User: The target is a DUF6984 domain-containing protein from Paraburkholderia: MDRELTDCEKSFIREVAARLDPEDGARLTHDLANAHAEPMLDDGSLILFHIDGYQRPQERGQHTYPYEGTLKDADGAVVDVLLLADPADRLFQLEFLRWGDGPLKKPDWTTLKIVHISDRGKF

The starting binder is a nanobody: QLQLVESGGGLVQAGGSMRLSCAASGTIIKYRFGWHRQAPGKQRELVAKILDDSTWYDDSVKGRFTISRDNTKNTVYLQMNSLKVEDTAVYYCAARNPLGDRPFYWGQGTQVTVSS

A model of the two together, with the target as the first chain:
């Protein structure tokens, strides 16, 4: 069921962590080192992370990290790459939002650019 | 479900300007919006997107097009300046909720024709 994160997934999360305040970046780096991935949708557009030894809080309140990715899908469609934290600011989900018809095809990670989203106050 | 209605398209001469509007059936605050265009025989392509105050533009329109929003009117705009014949397309407004939605809703489109 769970799989290891791909090198592209790890690299993206490391780039986000490097841009956060030191305490938040260190927490994300630690979570990444202990994470496993569970794909939630057939097209791979939503991935749930499980962190070894961590029990997620039951309350809702997930939020995005203030850095996200933009890349191209195989057919050239623009894809937003969102990294989400749970209410305790722990690594939670990776989501691909495709700007095009149909499901996610095959993200071209070589086209990745990191974008700062200024309205995410907590980080 | 959010409903989107585009307006403002039509015929314009090259070098001219035009503003497209995308009226939403409800609050737009939690949504990110994109303007796409599709020329005959080409894939639908994203030309601009907006989330809160953050904007993105395709290189083909950067400096010429401006996306904006008015939360009180639940409307998103695309101001198109210095129009070129290659901007001729059907323009579509699309909306996505960043926390779990997929971009499943598109307007019906509005034709923009740029003549030389």

Where do they meet?

Model: The nanobody sits against target strands carrying acidic E68, D80 and E95 and hydrophobic V78, L82 and L97, with target W99 and I117 in neighboring loops. All structures and binding outcomes here are computer predictions, and none is measured. Numbering is sequential along each chain and follows no antibody scheme.

User: With the starting design as the template, what does R32E in CDR1 do?

Model: Computed binding goes down sharply. Binder R32 forms salt bridges with target E68 and D80 and rests against L82, L97 and W99. With glutamate, no reliable complex emerges, probably because a negative charge now faces two acids.

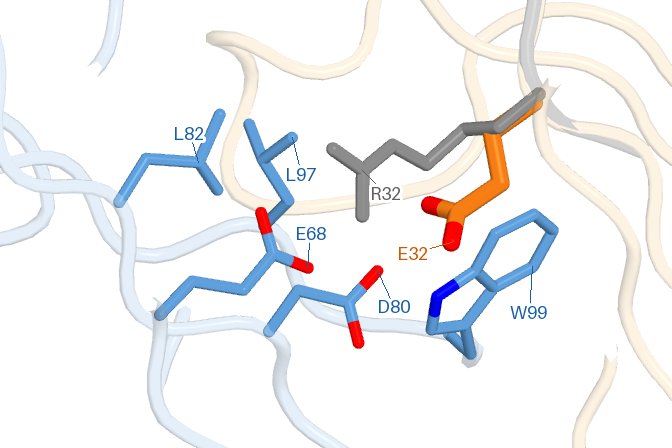
R32E is overlaid on the template's pose, with the old side chain gray, the new one orange, and target E68, D80, L82, L97 and W99 blue. These views use one predicted model apiece and draw its polar contacts as dashes; the text goes by what most predictions agree on, which may be fewer bonds.

User: And R96E in CDR3?

Model: It is strongly disfavored by the calculation. Binder R96 lies against target L97 and W99 and hydrogen bonds to the backbone of target R98. Glutamate cannot donate that bond and may suit the hydrophobic neighbors poorly, though its placement is uncertain.

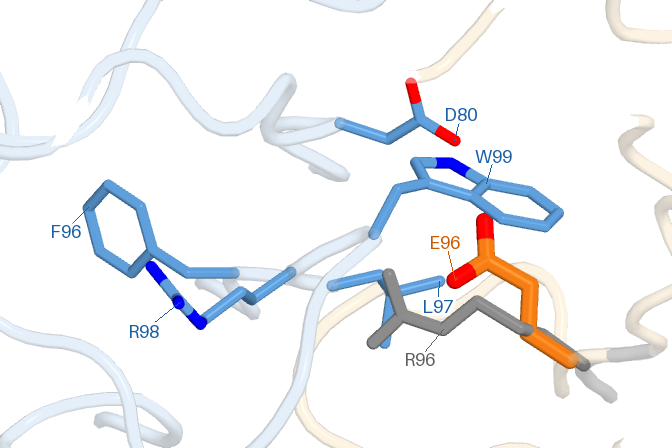
R96E is overlaid on the template's pose near target L97, R98 and W99.

User: What about P98T in the same loop?

Model: Predicted affinity is about the same, so the template stays. Proline only grazes target L82, E95 and L97, and threonine is just as loosely placed by L82 and R120.

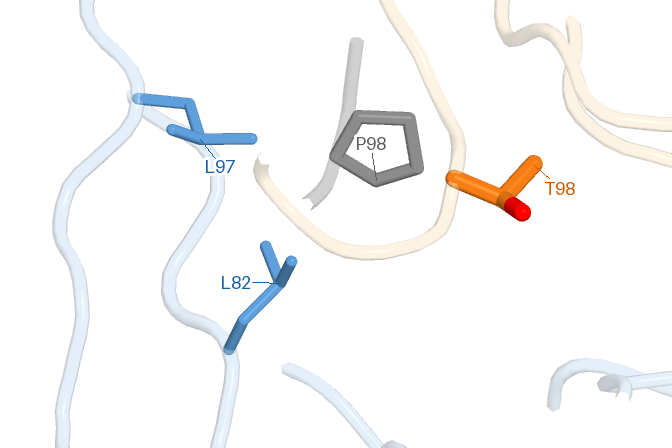
P98T is shown beside target L82 and L97.

User: How does R32Y fare?

Model: This design is predicted to bind worse. Tyrosine hydrogen bonds to target E68 and contacts D80, L82 and W99, while binder R102 gains contact with target E95. Both salt bridges are gone, however. Together with R32E, this suggests that the acidic pair prefers a positive partner.

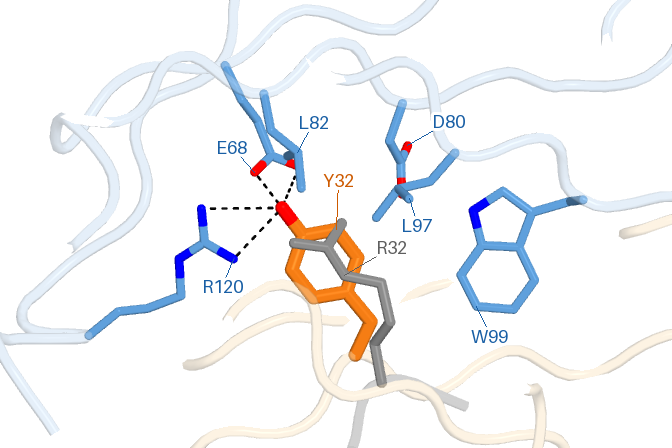
R32Y appears among target E68, D80, L82 and W99.

User: What happens with K49N in CDR2?

Model: Predicted affinity falls steeply. Binder K49 makes a salt bridge with target D80 and leans on W99, whereas the asparagine design has no dependable pose. A shorter, neutral side chain probably lacks both the reach and the charge for D80.

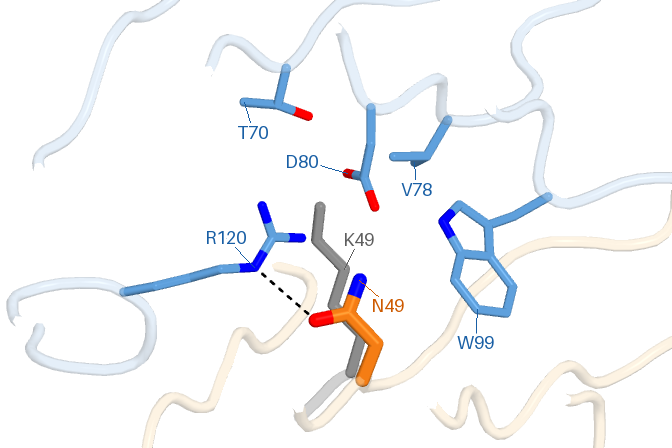
K49N is shown with target T70, V78, D80 and W99.

User: And R96M?

Model: It is computed to be highly unfavorable. Methionine could in principle cover target L97 and W99 as arginine does, but it cannot donate the hydrogen bond to the target's R98 backbone. Without a trustworthy pose, the cause stays open.

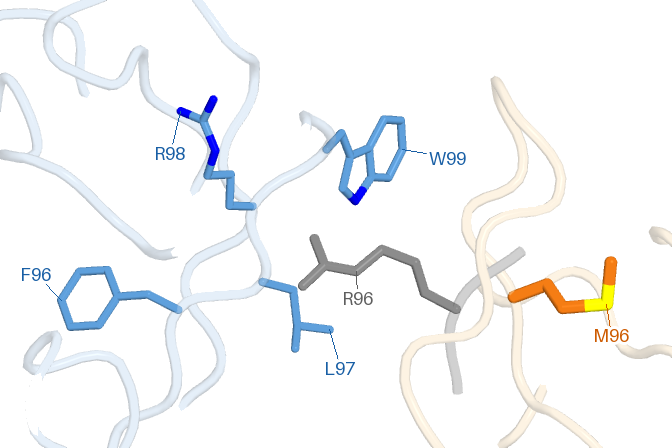
R96M appears beside target L97, R98 and W99.

User: What does G34W in CDR1 do?

Model: Computed binding drops a long way. Binder G34 just brushes target W99, and the tryptophan design finds no convincing fit. The missing side chain of glycine may leave room for the target's ring, which a second indole would crowd.

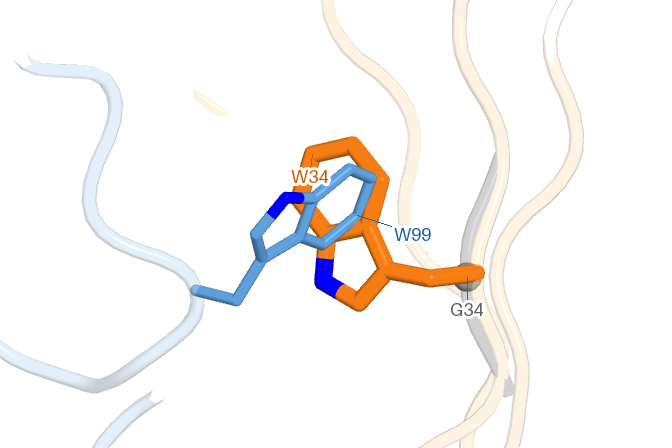
G34W is overlaid on the template's pose next to target W99.

User: How about P98R?

Model: Predicted affinity rises, and this design becomes the template. Like proline, arginine skims target L82 and L97, but it trades a light touch on E95 for ones on I117 and D119. Binder W56 also gains contact with target T70. Attraction to acidic D119 may help, though such faint contacts do not settle the reason.

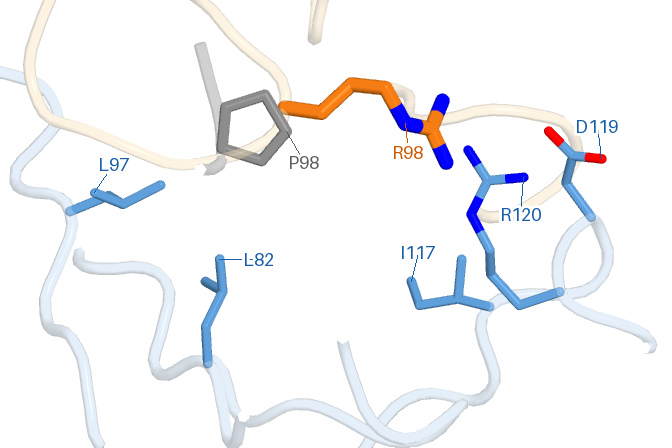
P98R is shown with target L82, L97, I117 and D119.

User: What does R96I do on that template?

Model: Computed binding is essentially unchanged, and the swap is not kept. Isoleucine still covers target L97 and W99 but loses the bond to the target's R98 backbone. Binder W56 also leaves target T70, and binder G100 loses its backbone hydrogen bond to target E95. Arginine is therefore dispensable here. Why isoleucine is tolerated when methionine is not is unclear, since both the shape and the template differ.

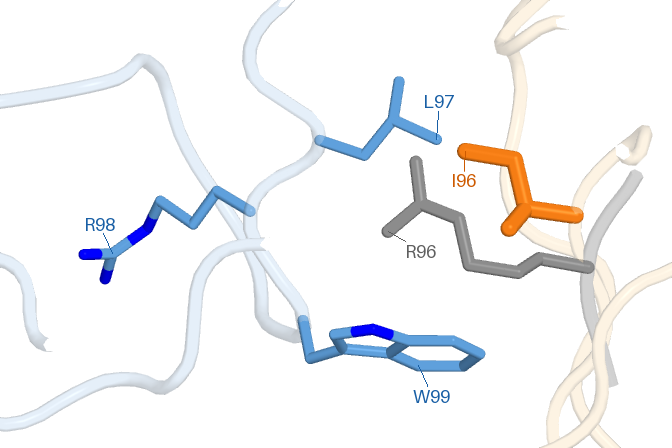
R96I appears against target L97, R98 and W99.

User: And S54A in CDR2?

Model: The calculation favors it, so it joins P98R in the template. Serine hydrogen bonds to the backbone of target H116 and touches I117, while alanine rests on V115. Binder R32, K49 and L99 gain contact with target D80, V78 and F123, respectively. A methyl group suits valine, and closer packing elsewhere may outweigh the lost bond.

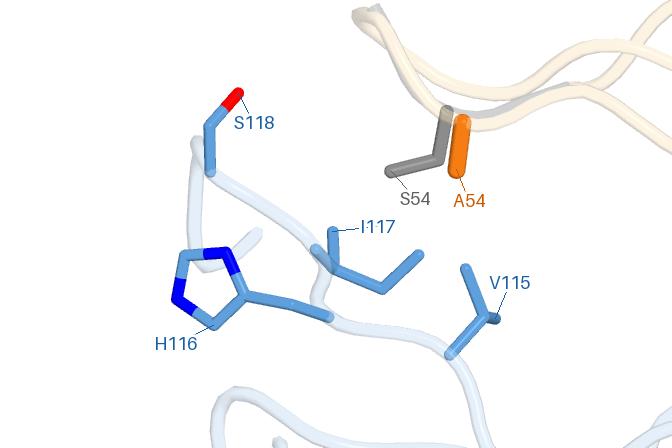
S54A is shown along target V115, H116, I117 and S118.

User: What comes of G100I in CDR3?

Model: Computed binding goes down. Isoleucine keeps glycine's backbone hydrogen bond to target E95 and adds packing against S45, E95 and L97. However, binder R96 loses contact with target W99, and binder L99 with target F123. The added bulk seems to shift the rest of the loop.

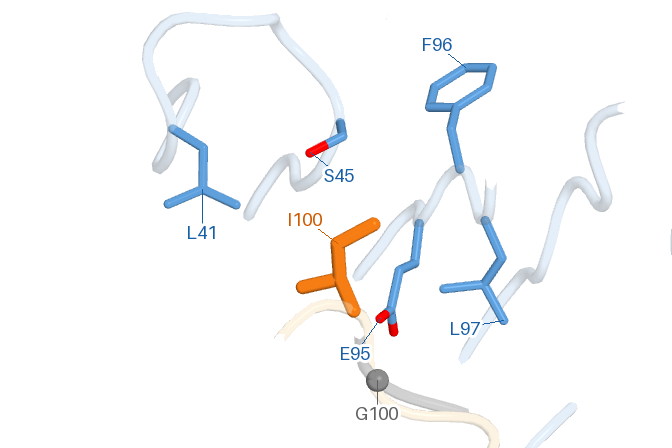
G100I appears with target S45, E95 and L97.

User: And G34L?

Model: This design is predicted to bind far worse. Where glycine lightly meets target W99, leucine leaves the complex unresolved, as tryptophan does. Both results point to a lack of space beside that ring.

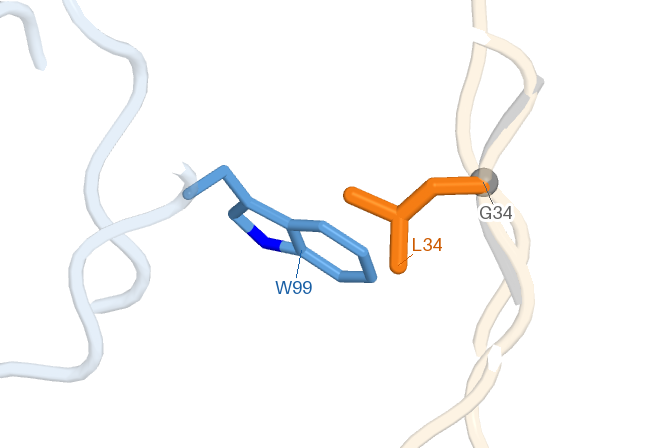
G34L is overlaid on the template's pose beside target W99.

User: How does D53N in CDR2 compare?

Model: Predicted affinity holds about level, and the template is unchanged. Either side chain only brushes target S118. Binder D58 gains a salt bridge with target K72, while binder R32 and L99 lose packing against target D80 and F123, respectively. These shifts may cancel out.

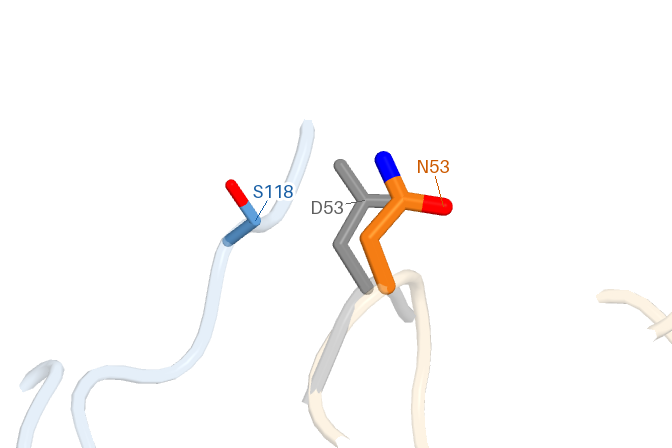
D53N is shown near target S118.

User: What about F104W in CDR3?

Model: Computed binding goes up, and the swap is carried into the template. Tryptophan keeps phenylalanine's contact with target W99 and adds a hydrogen bond to the backbone of target R98. Binder R96 gives up its own bond there, along with its contacts with target L97 and W99. Meanwhile binder D52 reaches target S118, and binder W106 reaches target G100. The indole, which offers both a broad face and an NH donor, appears to take over much of arginine's role.

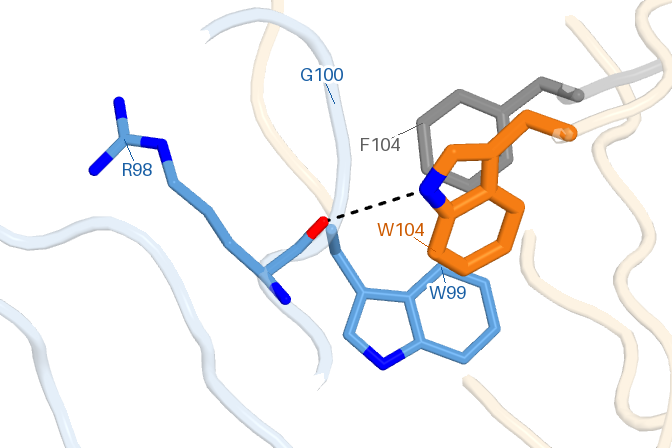
F104W appears beside target R98, W99 and G100.

User: What does G100N do to the binder?

Model: It is computed to be unfavorable. Asparagine contacts and hydrogen bonds to target E95, in place of glycine's backbone bond, but binder W104 loses its bond to the target's R98 backbone. As with isoleucine, a side chain here seems to disturb other parts of CDR3.

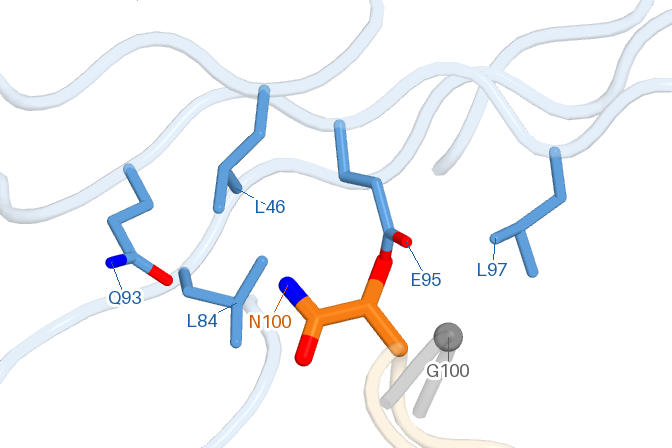
G100N is shown with target L84, Q93, E95 and L97.

User: And the binder swap R98P?

Model: Predicted affinity falls sharply. In this template, binder R98 hydrogen bonds to the backbone of target S118 and lies against G121, whereas proline contacts only target L82. The loss exceeds the earlier gain from P98R, perhaps because arginine is better seated after the intervening swaps.

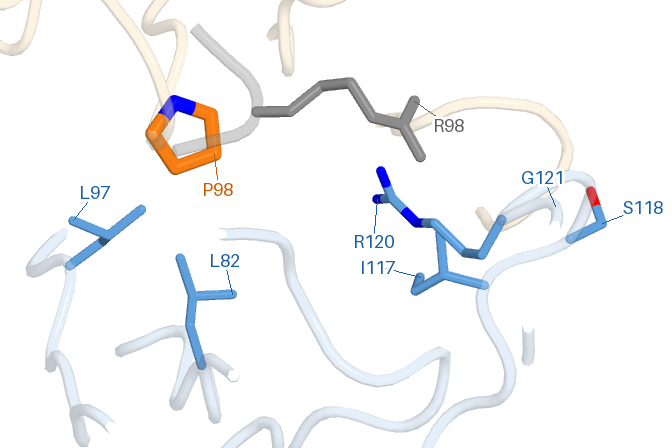
R98P appears among target L82, S118 and G121.

User: How does L51H in CDR2 fare?

Model: It is disfavored by the calculation. Histidine keeps leucine's contact with target I117 and adds a hydrogen bond to E68. Binder D52 gains bonds to the backbone of target S118 and D119, and binder A54 picks up target V115, while binder W106 loses target G100. These contacts do not readily explain the drop, though partly burying a polar ring may carry a cost.

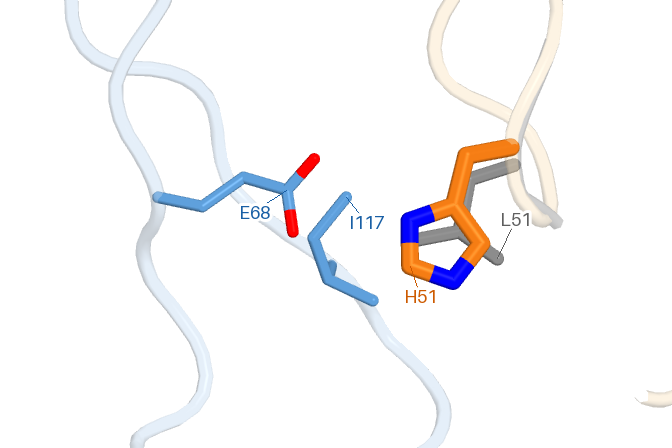
L51H is shown with target E68 and I117.

User: Which design comes out best overall?

Model: The one carrying S54A/P98R/F104W is predicted to bind far better than the start, with a confidently modelled interface. Its sequence is: QLQLVESGGGLVQAGGSMRLSCAASGTIIKYRFGWHRQAPGKQRELVAKILDDATWYDDSVKGRFTISRDNTKNTVYLQMNSLKVEDTAVYYCAARNRLGDRPWYWGQGTQVTVSS

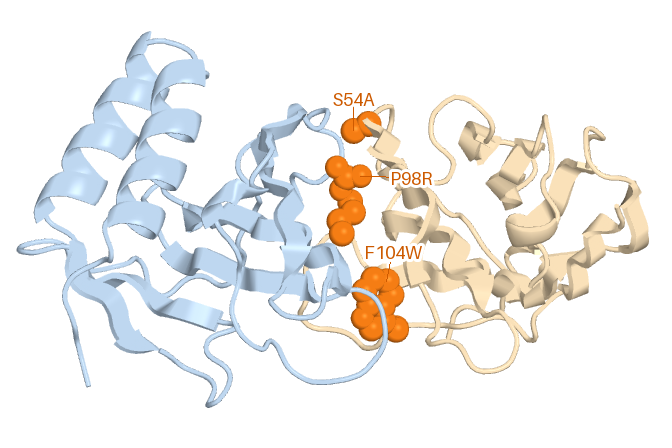
The whole complex shows the target in pale blue and the binder in pale orange, with the S54A/P98R/F104W side chains as orange spheres.

User: What does this target want from a binder?

Model: The predictions favor long, positive side chains facing its acids: binder R32 for target E68 and D80, and binder K49 for D80. They also favor enclosing target W99 with those two residues and binder H36, L46 and W104, where tryptophan adds a bond to the target backbone. Toward the target's C-terminal stretch, they prefer leucine at binder position 51, alanine at 54 and arginine at 98.

On the binder, the calculations argue against removing the positive charge at 32 or 49, adding bulk at glycines 34 and 100, or returning to proline at 98. Position 96 tolerates isoleucine in one template, but glutamate and methionine are strongly disfavored in another. A new hydrogen bond alone does not ensure better predicted binding, as R32Y, G100N and L51H show, so each gain needs weighing against what the rest of the interface gives up.